# Reshaping a nanobody against a cupin barrel protein

Our target was a Cupin 2 conserved barrel domain-containing protein from Candidatus Kaiserbacteria.

Target sequence: MEKHVIVRKGEISEMLASPSNPGKKMFPPFGGFEGQKSAFRLLEDTTVSNSPEIHETEGDLWLCLQGEVQFTCGGTLTEPQEVAPNEISGRAIEGSETMTLHEGDWLWIPPGVAHMHAAEKTTRLIIIKIPGLTKS

Starting nanobody, numbered sequentially along the chain: EVQLVESGGGLVQPGGSLRLSCTTSTSIFKVLLMGWYRQAPGKQRELVASITSRGKIRYADSMKGRFTISRDNARNTVFLEMNNLTTEDTAVYYCNAILSFEGSLFFDYWGQGTQVTVSS

Backbone model:
Amino acid sequence: MEKHVIVRKGEISEMLASPSNPGKKMFPPFGGFEGQKSAFRLLEDTTVSNSPEIHETEGDLWLCLQGEVQFTCGGTLTEPQEVAPNEISGRAIEGSETMTLHEGDWLWIPPGVAHMHAAEKTTRLIIIKIPGLTKS
Amino acid sequence: EVQLVESGGGLVQPGGSLRLSCTTSTSIFKVLLMGWYRQAPGKQRELVASITSRGKIRYADSMKGRFTISRDNARNTVFLEMNNLTTEDTAVYYCNAILSFEGSLFFDYWGQGTQVTVSS
């Protein structure tokens, strides 16, 4: 049986103070999530982007904790390819909106919405995946 | 860190065969999809074949059943067996992998490419 977990400010602050390197980095689950699926992920992007994607049955709740990040949302994936059940990847997004998240900004991306993000410098983000949703 | 290591390209005569391989190394990501693309001089990069970790395969229509993709999940290695090669198959062949962390974030990685040259 999984248990409730508290994530303390100090644990997050220590991760945010760590040095960065070019590339993508995913911090391990916070201490209380060992052996359990973590509800929270801290992602660090330095001078990179992810590939365009659609999640058909889950939403993404993003928070920018540090730095800046560009998100591209909406529109249509080019060269779409199912990479797992209900998960689609593509080469690019056409007809989308691009926006910059600054520290403290939240972004909700519903199921079915094409999206990607990119960082020129270091950004640190929280991603919370909300399962069991259907495309609206 | 993610690394894609390709091998198996080279020079072959028409009617010949080659086997390409590509290994994706990663300690924390799941490799969802691996595949091969090719780019001939003056043309756009095109899909050759792809295969998911669950074994779902896609071939480009133009491969006419001459190419076979397969995958070793334990080693994150994808193979492309190319038979009855013609000069029109001459191209740089690129390994592609789509990775995820716990099914959430997708990352698209490409190899440096391996040259396949079909000539007499």

Every structure and every effect on binding here came from a computational prediction, and none was measured.

## Step 1: Positions 104 and 106

We began with two mutations in the binder's CDR3 loop, serine 104 to aspartate and phenylalanine 106 to asparagine. Ser104 had made backbone hydrogen bonds to the target's His55 and Lys129, while Phe106 lay against its Glu53, His55, Val83 and Glu87.

In simulations of the complex, the variant bound about as favorably as the starting design, which remained the incumbent, our best so far. Asp104 formed a salt bridge with target Arg41 but approached the like-charged Glu58, and binder Glu102 lost its own bridge to Arg41. Asn106 gave up the ring's packing but kept backbone hydrogen bonds to target Ser51 and Glu53. Gains and losses may have cancelled.

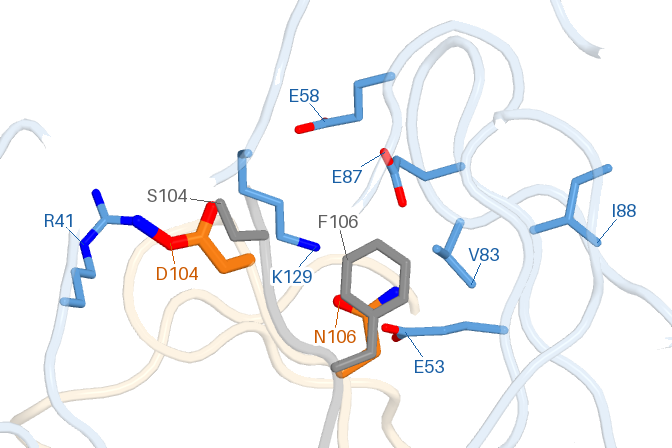
Serine 104 to aspartate and phenylalanine 106 to asparagine, with old side chains gray, new ones orange, and target residues including Arg41, Glu53 and Lys129 blue. Dashes in these pictures mark polar contacts in a single prediction; the text counts only contacts that most of the models share.

## Step 2: Positions 32 and 108

Next, the binder was changed by leucine 32 to lysine and aspartate 108 to asparagine. Leu32, in CDR1, had touched the target's Val83, and Asp108 its Ser51.

What followed was a predicted impairment of binding, so the incumbent stayed. The variant could not be placed reliably. A charge beside the nonpolar target Val83 was a plausible cause, though either mutation could have been responsible.

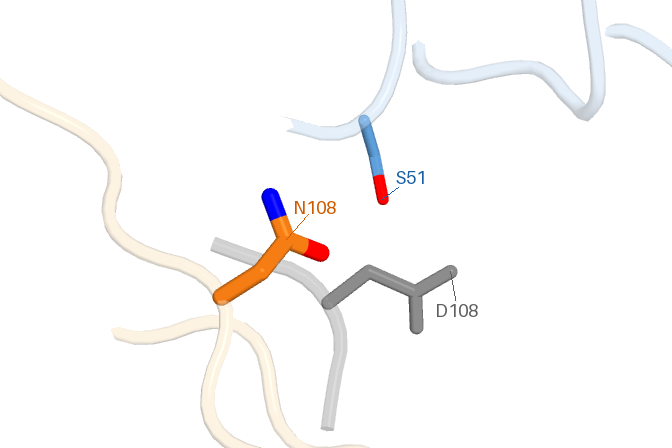
Aspartate 108 to asparagine, beside target Ser51.

## Step 3: Positions 52 and 106

Then came threonine 52 to serine and phenylalanine 106 to threonine. Thr52, in CDR2, had only grazed the target's Glu82, whereas Phe106 was nestled among its Glu53, His55, Val83 and Glu87.

Introduced into this binder, the pair was a setback for modelled binding and was dropped. No dependable arrangement emerged. Perhaps threonine, branched near the backbone, could neither replace the ring nor preserve the hydrogen bonds that asparagine had kept.

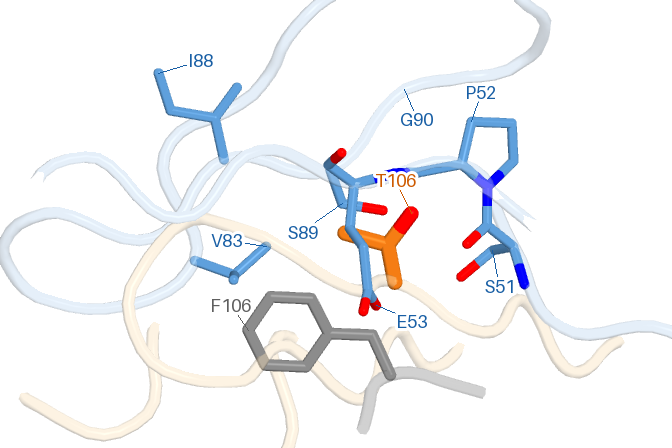
Phenylalanine 106 to threonine, overlaid on the earlier pose near target Ser51, Glu53 and Val83.

## Step 4: Positions 33 and 106

Here leucine 33 to lysine accompanied phenylalanine 106 to glutamine. Leu33 had rested on the target's Gln81 and Val83, sharing that valine with the ring of Phe106.

From what the model said, these mutations likely diminished binding, and neither was kept. The binder's position was again uncertain. Both replaced nonpolar neighbors of target Val83 with polar ones, which may have undermined a small hydrophobic cluster.

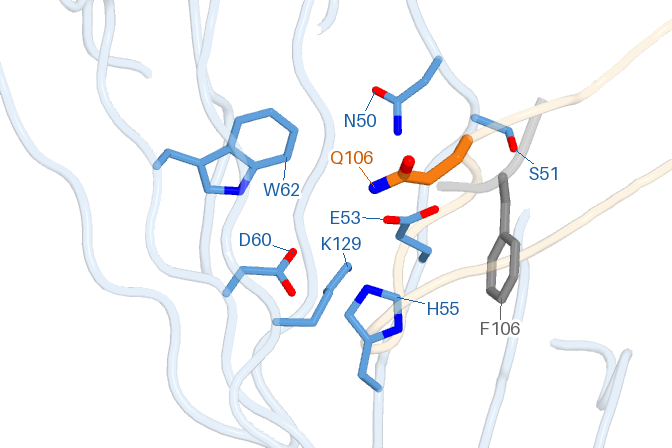
Phenylalanine 106 to glutamine, overlaid on the earlier pose near target Ser51, Glu53 and His55.

## Step 5: Positions 101 and 104

This step combined phenylalanine 101 to arginine with serine 104 to leucine. Phe101 had leaned on the target's Met26 and Arg41, and Ser104 had hydrogen-bonded to its His55 and Lys129.

The computed outcome was a more stable complex, and the variant became the incumbent. Leu104 lay against target Arg41 and Lys129, keeping the backbone bond to the latter. Arg101 still touched target Met26, despite the nearby positive charge of Arg41. Arginine and lysine have hydrocarbon stems, which leucine probably covered better than serine, although its contribution was not isolated.

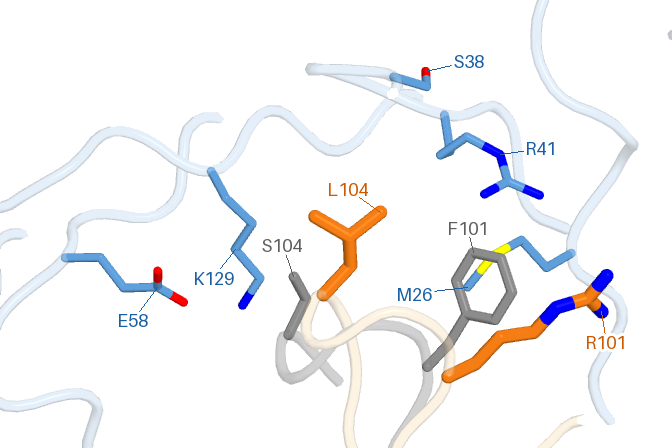
Phenylalanine 101 to arginine and serine 104 to leucine, with target Met26, Arg41 and Lys129.

## Step 6: Positions 54 and 105

Onto that design went arginine 54 to glutamate and leucine 105 to aspartate. Arg54 had contacted the target's Pro85, and Leu105 its hydrophobic Met26, Leu43 and Trp62.

Think of this pair as a large upgrade to predicted binding; both were carried forward. Glu54 only brushed the target, and Asp105 met target His117, close to the like-charged Asp45. Meanwhile, binder Phe29 and Arg101 picked up target Lys24, with Arg101 trading one positive neighbor, Arg41, for another. The loop may have settled differently, but the contacts did not explain so large a gain.

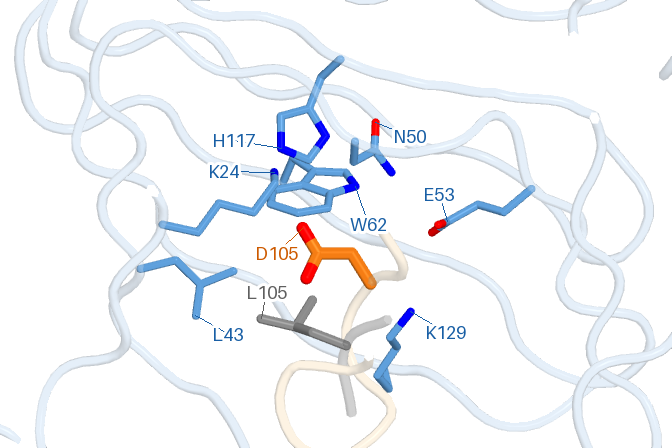
Leucine 105 to aspartate, among target residues including Leu43, Asn50, Trp62 and His117.

## Step 7: Positions 33 and 107

The next pair was leucine 33 to tyrosine and phenylalanine 107 to leucine. Leu33 had touched the target's Val83, and Phe107 its Lys24 and Asn50.

In simulations, this variant bound far less favorably than the incumbent and was set aside. Tyr33 reached target Gln81 as well as Val83, but Leu107 retained only Lys24. Binder Thr52 lost target Val83, and binder Arg101 lost a hydrogen bond to the backbone of target Glu44. The altered side-chain sizes may have unseated their neighbors.

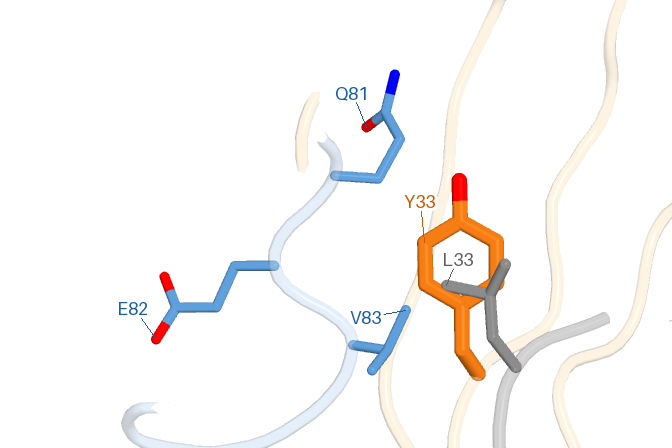
Leucine 33 to tyrosine, beside target Gln81, Glu82 and Val83.

## Step 8: Positions 103 and 109

Now consider glycine 103 to tyrosine with tyrosine 109 to glutamate. Gly103 had scarcely reached the target's Lys129, and Tyr109 had no consistent partner on the target.

With the binder so changed, what followed was enhanced binding in the prediction, giving us a new incumbent. Tyr103 merely skimmed target Ala84 and Lys129, and Glu109 made no lasting contact. Elsewhere, binder Asp105 left target His117 to hydrogen-bond with Asn50, and binder Lys56 met target Glu82. The benefit was probably indirect; replacing a flexible glycine might have steadied the loop.

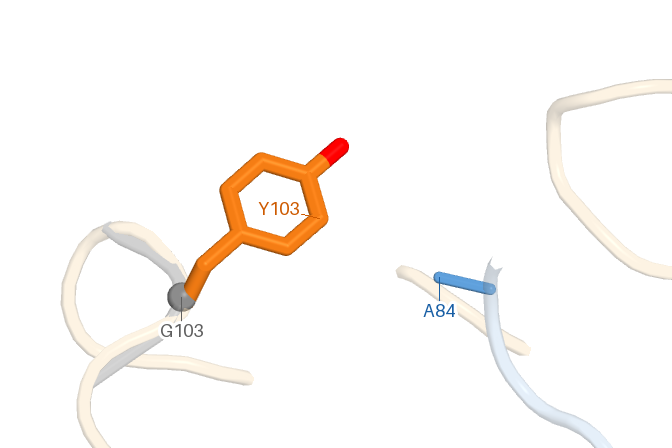
Glycine 103 to tyrosine, near target Ala84.

## Step 9: Positions 103 and 105

Tyrosine 103 to glycine was then paired with aspartate 105 to proline. Tyr103 had made only glancing contact, while Asp105 had held its hydrogen bond to the target's Asn50.

Introduced together, they were a large setback for predicted binding, and the incumbent stood. Pro105 lay against target Trp62 instead. Binder Phe29 lost target Lys24, and the binder's framework Tyr37 lost its hydrogen bond to target Gln81. Loosening the backbone at one point and constraining it at another may have reshaped CDR3.

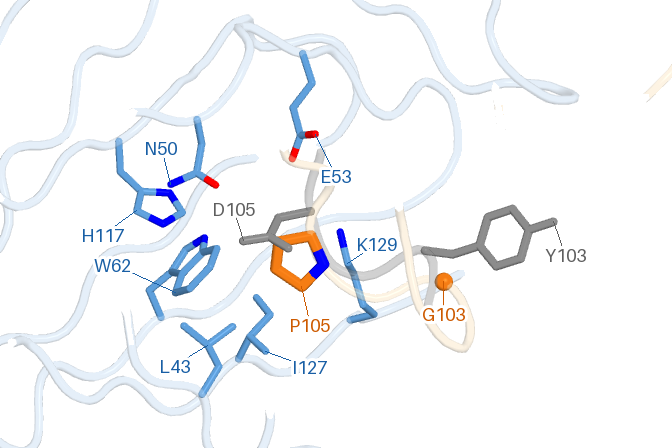
Tyrosine 103 to glycine and aspartate 105 to proline, with target Asn50, Trp62 and Lys129.

## Step 10: Positions 29 and 52

Outside CDR3 came phenylalanine 29 to lysine and threonine 52 to asparagine. Phe29 had rested against the target's Lys24, and Thr52 against its Val83.

According to the model, the pair likely diminished binding, so it was not retained. Lys29 hydrogen-bonded to the backbone of target Lys24, and Asn52 to that of Glu82 while still touching Val83. New hydrogen bonds must compete with water, and these perhaps failed to repay the lost aromatic packing.

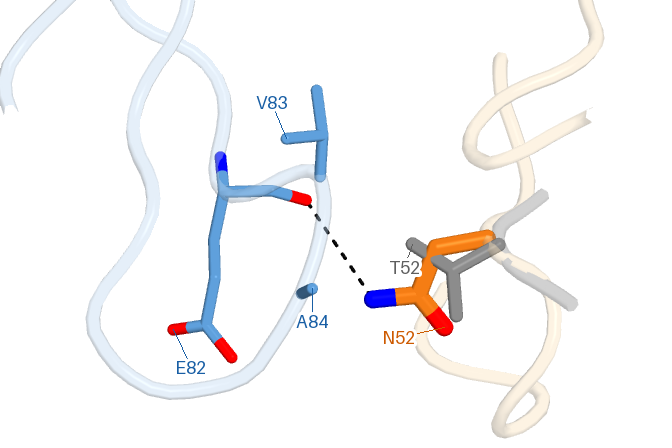
Threonine 52 to asparagine, alongside target Glu82, Val83 and Ala84.

## Step 11: Positions 32 and 105

This time the mutations were leucine 32 to tyrosine and aspartate 105 to tyrosine. Leu32 had sat on the target's Val83, and Asp105 on its Asn50.

The predicted outcome was a greatly destabilized complex, and both were discarded. With no trustworthy placement of the binder, we could only suspect that one or both rings were too bulky for their sites.

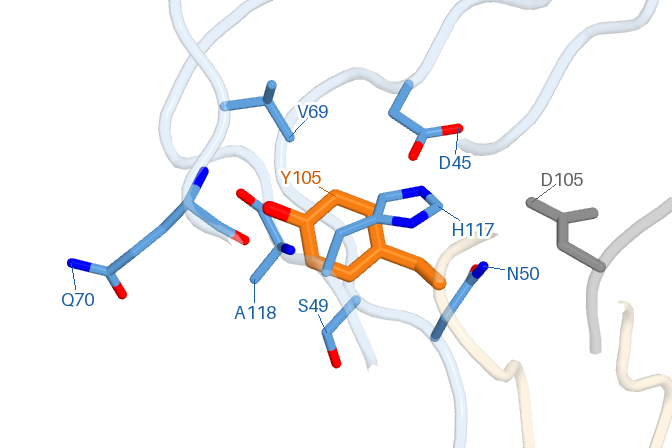
Aspartate 105 to tyrosine, overlaid on the earlier pose near target Asp45, Asn50 and His117.

## Step 12: Positions 52 and 107

Next were threonine 52 to valine and phenylalanine 107 to tyrosine. Thr52 had contacted the target's Val83, and Phe107 its Lys24.

Think of these as a large downgrade to computed binding, which left the incumbent in place. Both new residues kept those contacts, and Tyr107 added target Asn50. Binder Asp105 regained target His117, while binder Lys56 lost its packing with target Glu82. Such modest shifts did not account for the size of the drop.

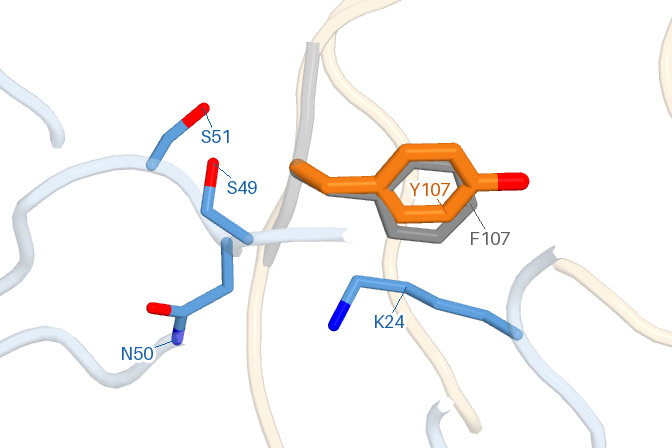
Phenylalanine 107 to tyrosine, with target Lys24, Ser49, Asn50 and Ser51.

## Step 13: Positions 101 and 105

Arginine 101 to phenylalanine came with aspartate 105 to proline. By now Arg101 lay along the target's Lys24, Met26 and Leu43, hydrogen-bonded to the backbones of its Lys25 and Glu44, and formed a salt bridge with its Asp45. Asp105 engaged target Asn50.

In simulations, the variant bound far less favorably than the incumbent and went no further. Phe101 kept only target Met26, and Pro105 touched Asn50 and His117 without a hydrogen bond. Binder Leu104 also came away from target Arg41 and Ile127. Losing the polar network probably mattered, since neither replacement could rebuild it.

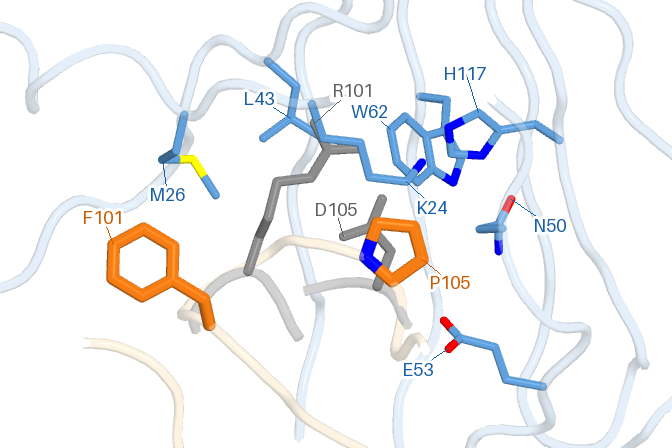
Arginine 101 to phenylalanine and aspartate 105 to proline, with target Met26, Asn50 and His117.

## Step 14: Positions 103 and 105

Then we had tyrosine 103 to threonine and aspartate 105 to arginine. Tyr103 had lightly brushed the target's Ala84 and Lys129, and Asp105 had bonded to its Asn50.

Introduced into the incumbent, the pair was a severe setback for expected binding and was rejected. Arg105 looked well connected, touching target Leu43, pairing with Asp45 and hydrogen-bonding to His117. But binder Phe29 and Arg101 both lost target Lys24. Perhaps the new arginine competed with Arg101 for the same patch.

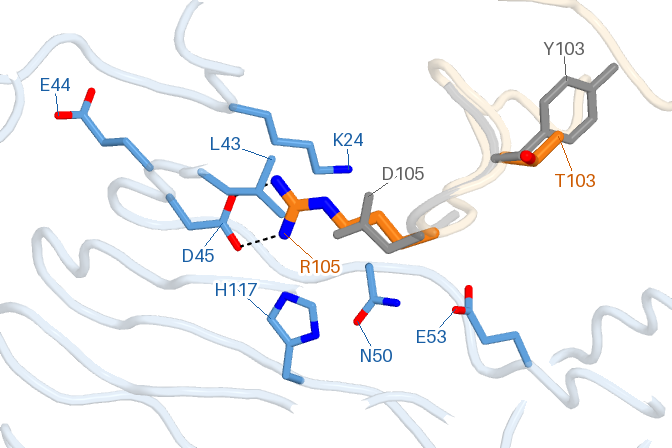
Tyrosine 103 to threonine and aspartate 105 to arginine, with target Leu43, Asp45 and His117.

## Step 15: Positions 29 and 101

Phenylalanine 29 to leucine was tried with arginine 101 to tyrosine. Both old residues had touched the target's Lys24, and Arg101 had polar links to its Lys25, Glu44 and Asp45.

From what the model said, binding likely fell sharply, and the incumbent remained. Leu29 found no stable contact. Tyr101 covered target Lys24 and Met26 but made none of those polar links. Their loss plausibly outweighed a new salt bridge from binder Asp105 to target Lys24.

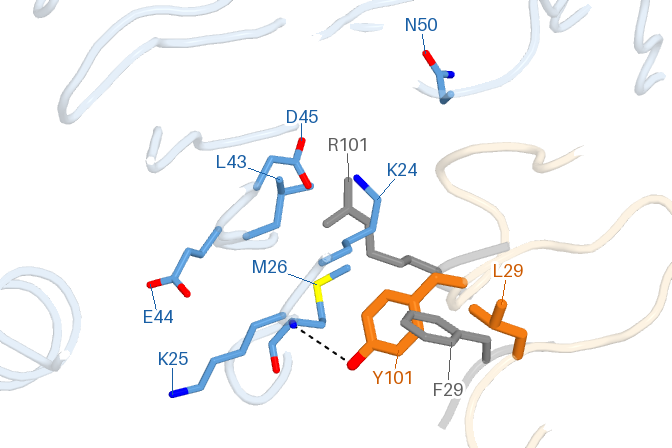
Phenylalanine 29 to leucine and arginine 101 to tyrosine, with target Lys24, Met26 and Asp45.

## Step 16: Positions 58 and 101

Here arginine 58 to tyrosine joined arginine 101 to glutamate. Arg58 had hydrogen-bonded to the target's backbone at Pro80, and Arg101 at Lys25 and Glu44, besides pairing with target Asp45.

The modelled outcome was a much less stable complex, so neither mutation survived. Tyr58 had no steady partner. Glu101 kept target Met26 and bridged to Arg41, while binder Phe106 lost target His55. Glutamate cannot donate hydrogen bonds to backbone carbonyls as arginine does, which may explain part of the loss.

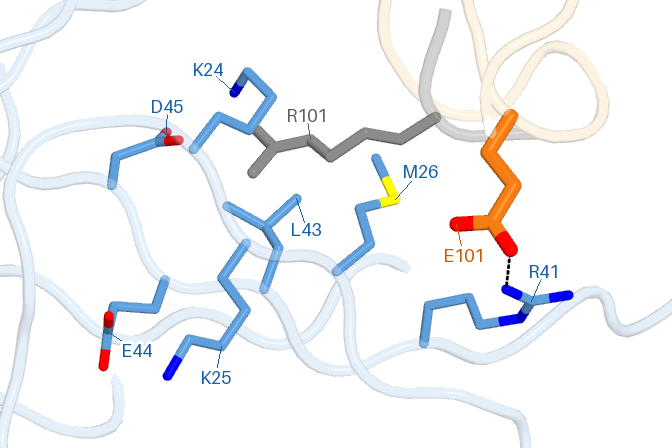
Arginine 101 to glutamate, with target Met26, Arg41, Glu44 and Asp45.

## Step 17: Positions 103 and 104

Tyrosine 103 to glycine and leucine 104 to serine restored two starting residues. Tyr103 had hardly touched the target, whereas Leu104 had lain against its Arg41, Ile127 and Lys129.

Think of this reversal as a downgrade to predicted binding; it was not adopted. Gly103 and Ser104 both made backbone hydrogen bonds to target Lys129, but the leucine's packing vanished. As in step 9, binder Phe29 and Tyr37 lost their contacts. Less nonpolar surface and a looser loop could both have contributed.

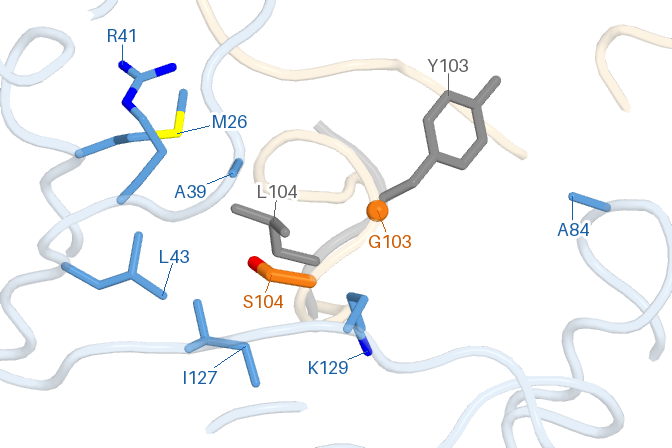
Tyrosine 103 to glycine and leucine 104 to serine, with target Arg41, Ile127 and Lys129.

## The best design and what the target favored

The best design was the incumbent from step 8, carrying Glu54, Arg101, Tyr103, Leu104, Asp105 and Glu109. It was predicted to bind far better than the start, with a confidently modelled interface.

Final sequence: EVQLVESGGGLVQPGGSLRLSCTTSTSIFKVLLMGWYRQAPGKQRELVASITSEGKIRYADSMKGRFTISRDNARNTVFLEMNNLTTEDTAVYYCNAILSREYLDFFDEWGQGTQVTVSS

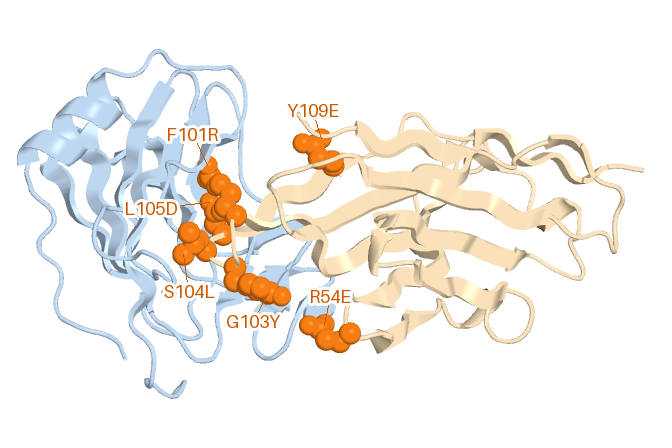
The whole final complex, with the target pale blue, the binder pale orange, and side chains that differ from the start as orange spheres.

So what did this target want? Mutations came in pairs, so each preference is an inference. In CDR3, the predictions favored arginine at 101, reaching the target's backbone and Asp45; a nonpolar leucine at 104, against its Arg41, Ile127 and Lys129; and a short, polar aspartate at 105, bonding to its Asn50. They also favored tyrosine at 103, perhaps for loop shape. Phenylalanine at 106 supplied both packing and backbone hydrogen bonds, although asparagine was tolerated in one pairing.

Around that loop, the predictions favored keeping binder Leu32, Leu33 and Thr52 on target Val83, binder Phe29 and Phe107 on target Lys24, and binder Arg58 on the backbone of target Pro80. They disfavored variants with lysine or tyrosine at binder positions 32 or 33, with proline or a bulky residue at 105, or with a new salt bridge or hydrogen bond gained at the expense of established contacts.